Scientist: The target is PqqD from Alphaproteobacteria, a peptide chaperone in pyrroloquinoline quinone biosynthesis. The site spans several strands and their adjoining loops, and the binder is a 67-residue minibinder.

Target sequence: MRPERRRAFVTPASRPRLRRHVRLQFDPVRNAWALLSPERVFWPDEVSLDILRRCDGQATMGEMVSALAAEYDADEREVAADVTAFLQEWTDNLLVTL

Starting binder: QQEGERRLNWEAFEELAELLERRFPGKTRDELEEVLFDVVYELWLTGGPENVDVEAVLNEAVAELEQ

Here is the predicted structure of the unmutated complex.
Amino acid sequence: MRPERRRAFVTPASRPRLRRHVRLQFDPVRNAWALLSPERVFWPDEVSLDILRRCDGQATMGEMVSALAAEYDADEREVAADVTAFLQEWTDNLLVTL
Amino acid sequence: QQEGERRLNWEAFEELAELLERRFPGKTRDELEEVLFDVVYELWLTGGPENVDVEAVLNEAVAELEQ
């Protein structure tokens, strides 16, 4: 039984982590990364993979935003909005914990 | 006689991992979970989410572990 909790909101101080029994796995036959959970399989796009790889419980969302903005030479405010929305959606679906 | 009708979920995944620990005590929990994920992935690719039921996952995982 899962613990009861209220909705978690993503903040710059959040340290997102893939939930237990969620993992990224490379499929060498199909040359693609998949995200696996007991109930669903996803094939994230390249940007989503970059975010998910950083969900290790160590990096803050703020640190992710700074790193991604630098890597893609992109506006930090736009990256923050996109990363926040992505992580909030995955947290709401119980695939990421904060 | 029907094969398992219970679609895999978070709770069932944990139950299978615990069952496999009892059945294969020489394997670590991490090794057993890796087999479960490999089986889930291949069943999903073969027939989508409806193909991933508890009995199918268990049977394929046991077959893999007994090799």

Colleague: Every structure and outcome here is computed by a prediction model, with no binding measurements behind it. Each step mutates the incumbent, meaning the best binder so far.

Scientist: What happens with N9D and E14D?

Colleague: The variant is predicted to bind far worse. In the incumbent, loop residue Asn9 rests against target Glu39, while Glu14 in helix 1 forms a salt bridge with target Arg20 and a hydrogen bond with His21. The variant has no reliable pose. Binder Asp9 may repel Glu39, and the shorter Asp14 may not reach its partners.

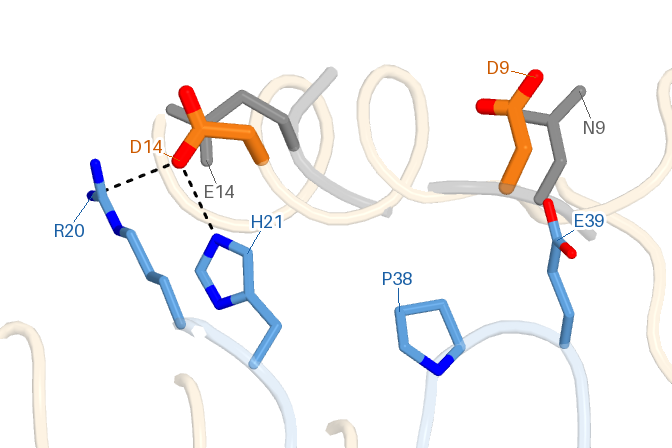
E14D and N9D near target Arg20, His21 and Glu39, with old side chains gray, new ones orange and target residues blue. These views use one predicted model apiece and draw its polar contacts as dashes; the discussion ignores those that don't recur across predictions.

Scientist: And R7H with E33D?

Colleague: By the model, this variant is much less likely to bind. Binder loop residue Arg7 only grazes target Glu39, but Glu33 in helix 2 pairs with target Arg20. Shortening that acid could break the salt bridge, though the new placement is too uncertain to tell.

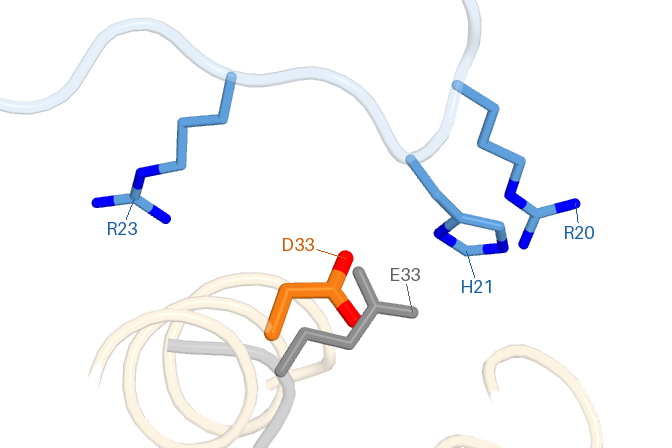
E33D beside target Arg20, His21 and Arg23.

Scientist: What about W10F and F37H?

Colleague: They are predicted to boost binding greatly, and both enter the incumbent. In helix 1, Phe10 keeps the tryptophan's contacts with target Arg19, Val22, Pro38 and Glu39, but gives up His21, Ser37 and Leu95. In helix 2, His37 meets target His21, Arg23 and Leu36, just as phenylalanine does. These contacts don't explain the gain or reveal which mutation supplies it.

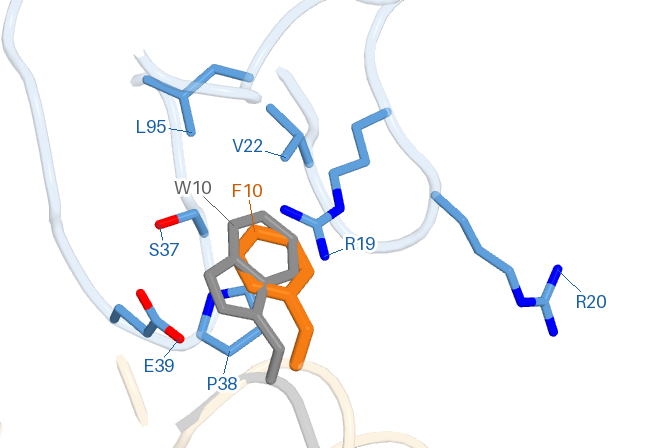
W10F among target Arg19, Val22, Pro38 and Glu39.

Scientist: How do F13I and D38S fare?

Colleague: They are predicted to diminish binding sharply. In helix 1, Ile13 still touches target His21 and Pro38, but in helix 2, Ser38 loses the aspartate's hydrogen bond to target Gln25. Binder Tyr41 also loses its hydrogen bond to target Trp43. New contacts, including a salt bridge from binder Glu34 to target Arg23, apparently cannot compensate.

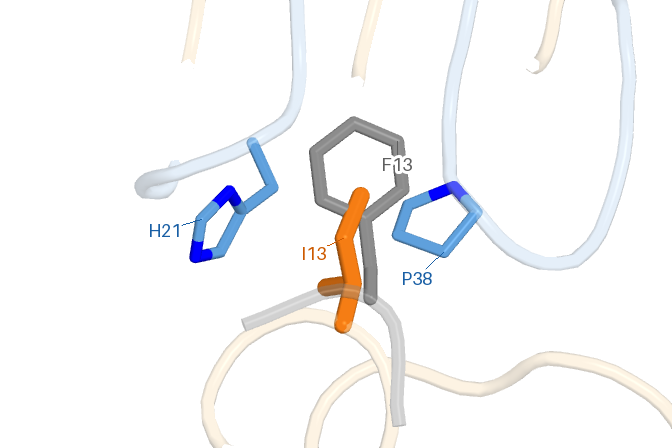
F13I next to target His21 and Pro38.

Scientist: Suppose the mutations are F13L and Y41T?

Colleague: That design is predicted to bind much worse. Binder Leu13 keeps the phenylalanine's partners. Tyr41, in helix 2, lies against target Asp27, Ala34, Leu36, Val41 and Trp43, hydrogen bonding to Asp27 and Trp43, whereas threonine reaches only Gln25 and Leu36. It seems too small for this largely nonpolar patch, though F13L may also contribute.

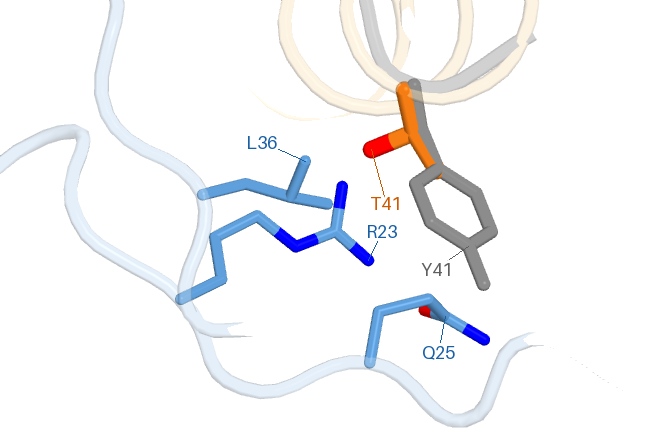
Y41T near target Arg23, Gln25 and Leu36, with the old binder overlaid on the new pose.

Scientist: What do E34D, Y41F and W44F do?

Colleague: They make the design more likely to bind, by the model, and these helix 2 mutations all join the incumbent. Asp34 forms a salt bridge with target Arg23, which glutamate only brushes. Phe41 gives up the tyrosine's hydrogen bonds but keeps its packing and adds target Gln25 and Phe26. Phe44 extends the tryptophan's contact with target Arg40 and Val41 to Leu36, Pro38 and Glu39. Plain rings may settle more snugly here, but no mutation can be credited alone.

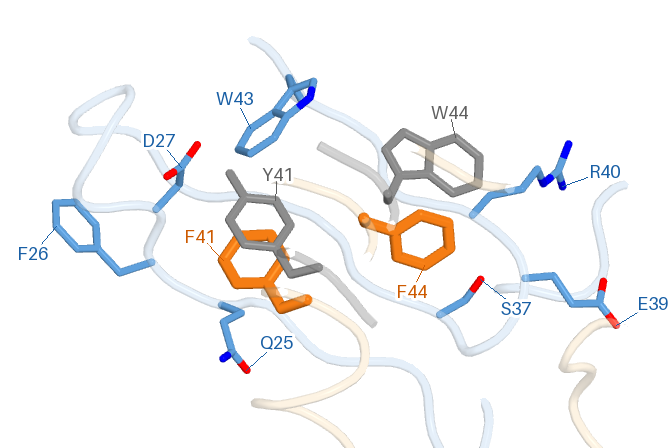
Y41F and W44F with target Gln25, Phe26, Asp27, Glu39, Arg40 and Trp43.

Scientist: And N9S with E21A?

Colleague: Predicted binding is essentially unchanged, so the incumbent stays. Binder Ser9 only skims target Pro38 and Glu39, where asparagine sits against Glu39, suggesting that this contact matters little. Binder position 21, in helix 1, has no lasting target contact with either side chain.

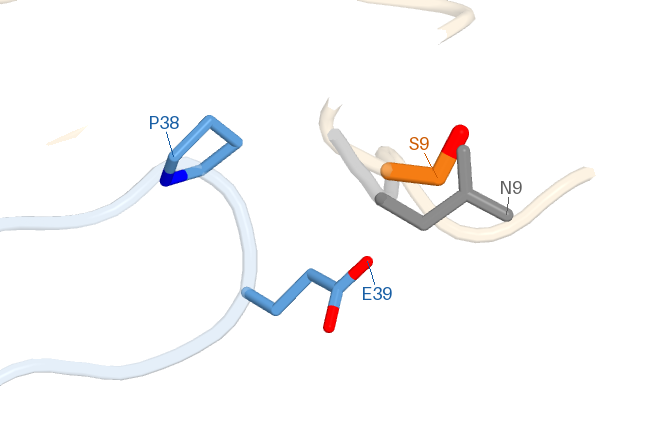
N9S beside target Pro38 and Glu39.

Scientist: What comes of D34S and F44Y?

Colleague: The variant is predicted to bind worse. Binder Ser34 cannot keep the salt bridge to target Arg23, and Tyr44 retains only target Val41 from the phenylalanine's broad footprint. The lost charge, the added hydroxyl or both could be responsible.

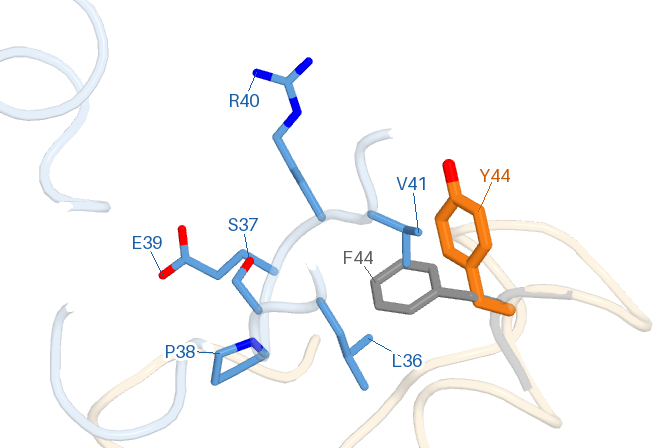
F44Y alongside target Leu36 through Val41.

Scientist: What about Q2E, E14D and D38N?

Colleague: They are predicted to diminish binding greatly, leaving no dependable pose. Binder loop residue Gln2 makes no consistent contact with the target. Glu14, however, engages target Arg20 and His21, and binder Asp38 pairs with target Arg23 while hydrogen bonding to Gln25. Shortening one acid and neutralizing the other plausibly disrupts both salt bridges.

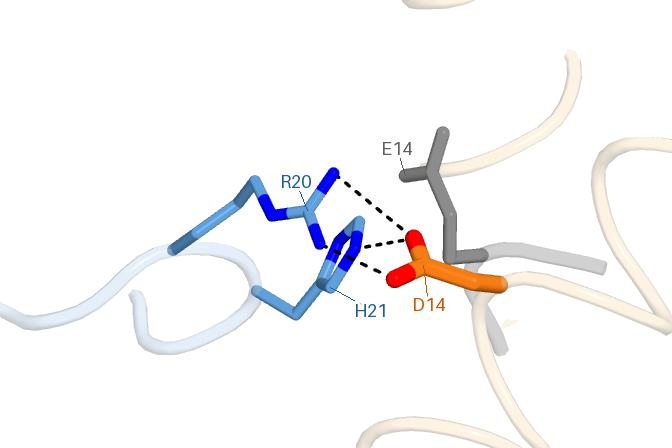
E14D beside target Arg20 and His21.

Scientist: What if F44Y comes with D34E?

Colleague: That combination is less likely to bind than the incumbent, by the model. Binder Glu34 keeps the charge yet hardly reaches target Arg23, so the salt bridge seems to favor aspartate's geometry in this design. Binder Tyr44 again touches only target Val41, and the two effects remain entangled.

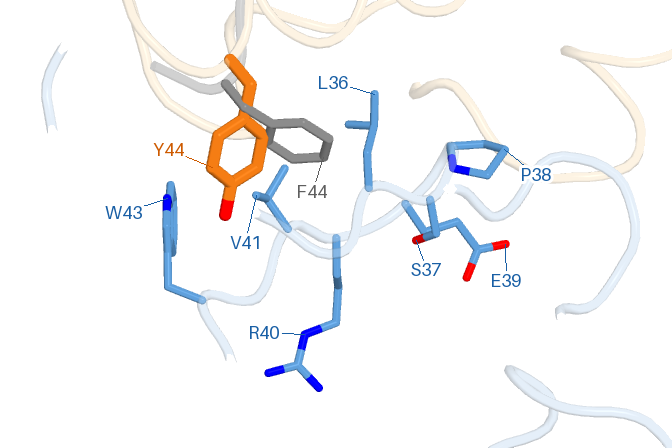
F44Y near target Leu36, Pro38, Val41 and Trp43.

Scientist: How about F10A with F41Y?

Colleague: It is predicted to bind far worse. Binder Ala10 keeps a backbone hydrogen bond to target Glu39 but loses the ring's packing against Arg19, Val22, Ser37, Pro38 and Glu39. Binder Tyr41 regains hydrogen bonds to target Asp27 and Trp43 while leaving Gln25 and Phe26. Earlier incumbents carry Tyr41, so the missing ring at binder position 10 is a plausible cause, though it is not isolated.

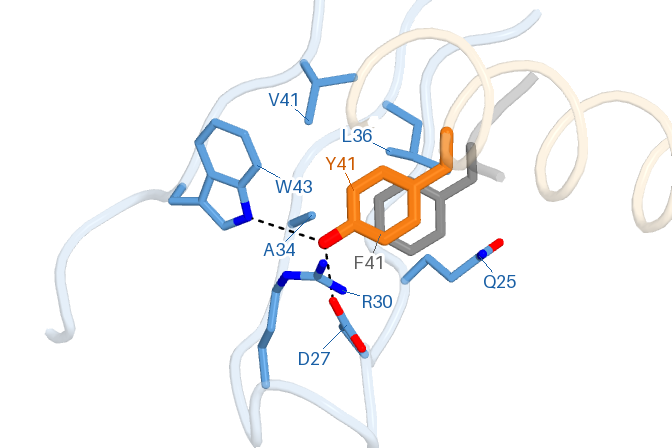
F41Y among target Gln25, Asp27, Leu36 and Trp43.

Scientist: What follows from L8I and H37Q?

Colleague: This design is predicted to bind much worse. Binder loop residue Leu8 leans on target Pro38, and His37 on target Arg23 and Leu36. Different branching and a lost ring may spoil those fits, but the variant cannot be placed reliably.

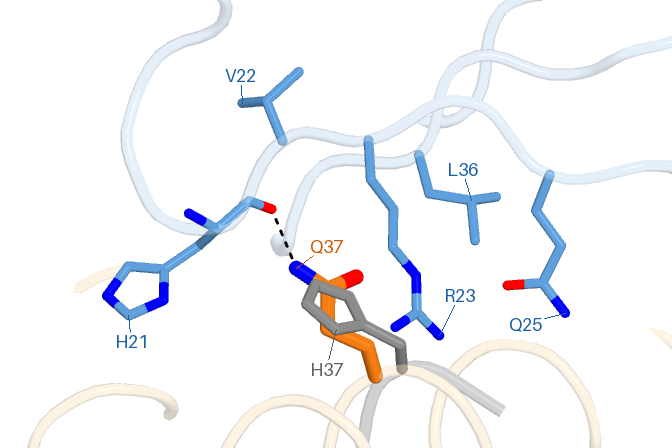
H37Q near target His21, Arg23 and Leu36.

Scientist: And L8M, N9A and L45M?

Colleague: Binding is far less likely, by the model. Binder Met8 loses target Pro38, while Ala9 still touches target Glu39. In helix 2, Met45 keeps the leucine's contact with target Trp43 but trades Asp27 for Arg30. Binder Phe10 also loses its backbone hydrogen bond, so the leucines may help seat nearby residues.

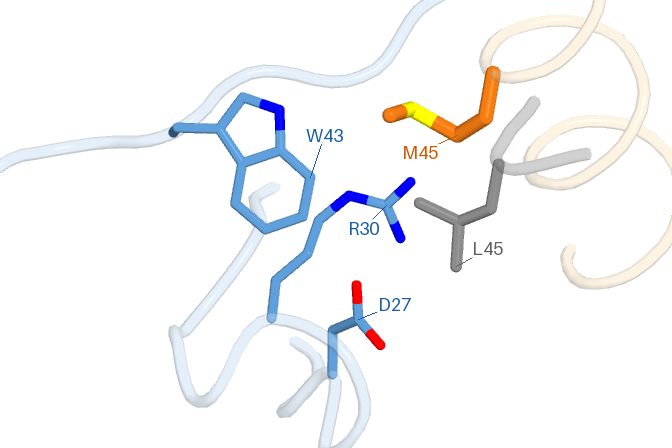
L45M with target Asp27, Arg30 and Trp43.

Scientist: What about F13K and E33Q?

Colleague: They are predicted to diminish binding severely, and no trustworthy pose emerges. Lysine puts a charge where binder Phe13 meets target His21 and Pro38, while glutamine removes the charge that pairs Glu33 with target Arg20. Either could be costly.

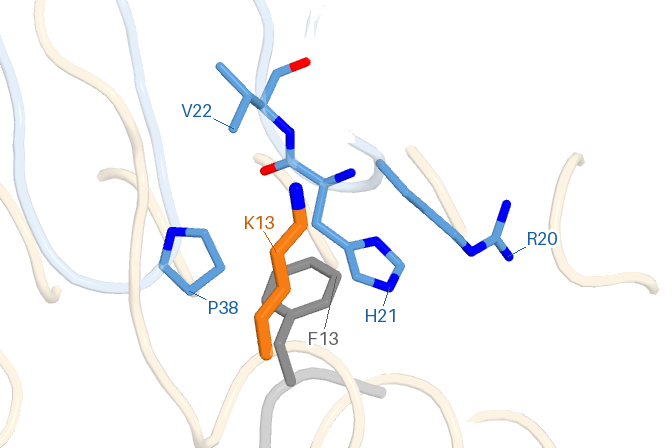
F13K near target His21 and Pro38, with the variant overlaid on the earlier design's pose.

Scientist: How does N9S with L45E do?

Colleague: It is predicted to bind far worse. Binder Leu45 lies against target Asp27 and Trp43. Glutamate gains a salt bridge to target Arg30 but loses that packing and brings a like charge near Asp27. Ser9 again only skims the target, and since it is tolerated in an earlier step, L45E is the likely cause.

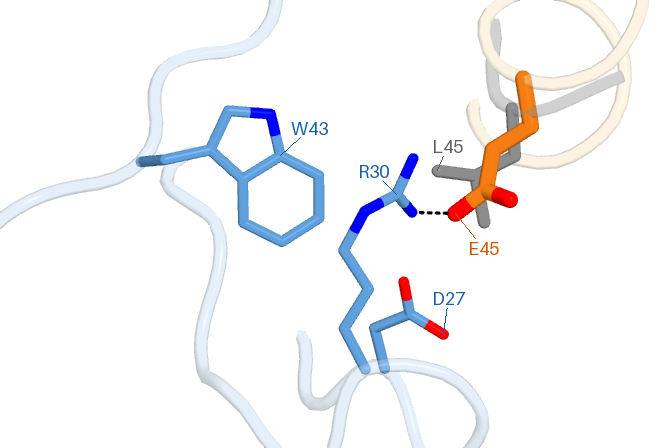
L45E with target Asp27, Arg30 and Trp43.

Scientist: And L8R with F10D?

Colleague: By the model, this design is much less likely to bind, and its placement is uncertain. Binder Leu8 and Phe10 both cover target Pro38. Charged replacements probably suit that nonpolar ring poorly, and Asp10 may also repel target Glu39.

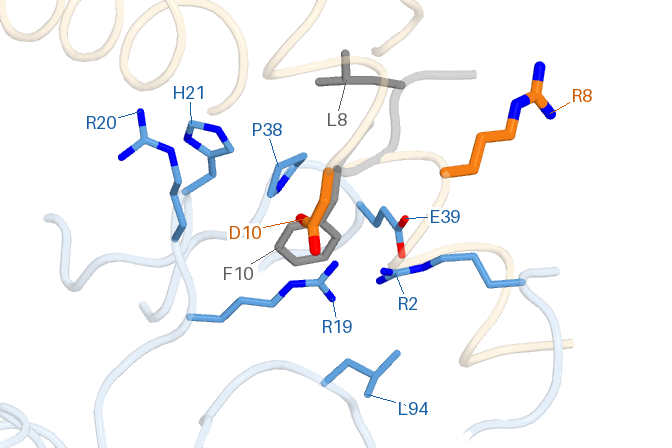
F10D and L8R near target Arg19, Pro38 and Glu39, with the variant overlaid on the earlier design's pose.

Scientist: What do E11K, R29M and F41M give?

Colleague: They are predicted to diminish binding greatly, with no reliable pose. Binder Glu11 in helix 1 and Arg29 in helix 2 sit near like charges, target Glu39 and Arg20 respectively. Any relief there may be outweighed by losing the broad ring of binder Phe41, though the effects cannot be separated.

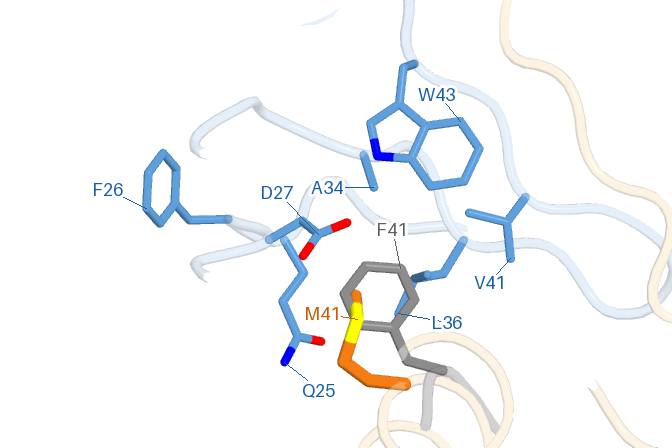
F41M among target Gln25, Phe26, Leu36 and Trp43.

Scientist: What about L8R and F44E?

Colleague: The variant is predicted to bind far worse and has no dependable placement. Binder Leu8 touches target Pro38, and Phe44 spans target Leu36, Pro38, Glu39, Arg40 and Val41. Charges here probably sacrifice that packing.

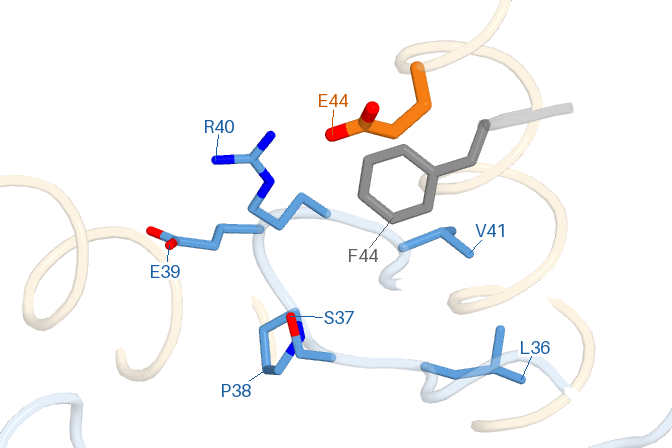
F44E alongside target Leu36 through Val41.

Scientist: Which design is best overall?

Colleague: The incumbent carrying W10F, E34D, F37H, Y41F and W44F. It is predicted to bind far better than the start, with a confidently modelled interface.

Final binder: QQEGERRLNFEAFEELAELLERRFPGKTRDELEDVLHDVVFELFLTGGPENVDVEAVLNEAVAELEQ

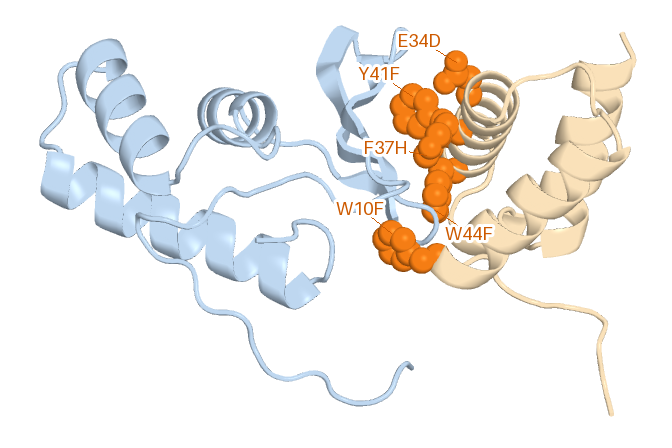
The whole final complex, target pale blue and binder pale orange, with side chains that differ from the start as orange spheres.

Scientist: So what does this target want from a binder?

Colleague: The predictions favor phenylalanine at binder positions 10, 13, 41 and 44, supported by Leu8, His37 and Leu45. They also favor acids of particular lengths: Glu14 and Glu33 for target Arg20, and Asp34 and Asp38 for target Arg23. Binder positions 9 and 21 appear more forgiving. Because the mutations come in groups, these individual preferences are inferences. The predictions argue against resizing or neutralizing those acids, replacing the rings with small or flexible side chains, and putting charges at the nonpolar contacts.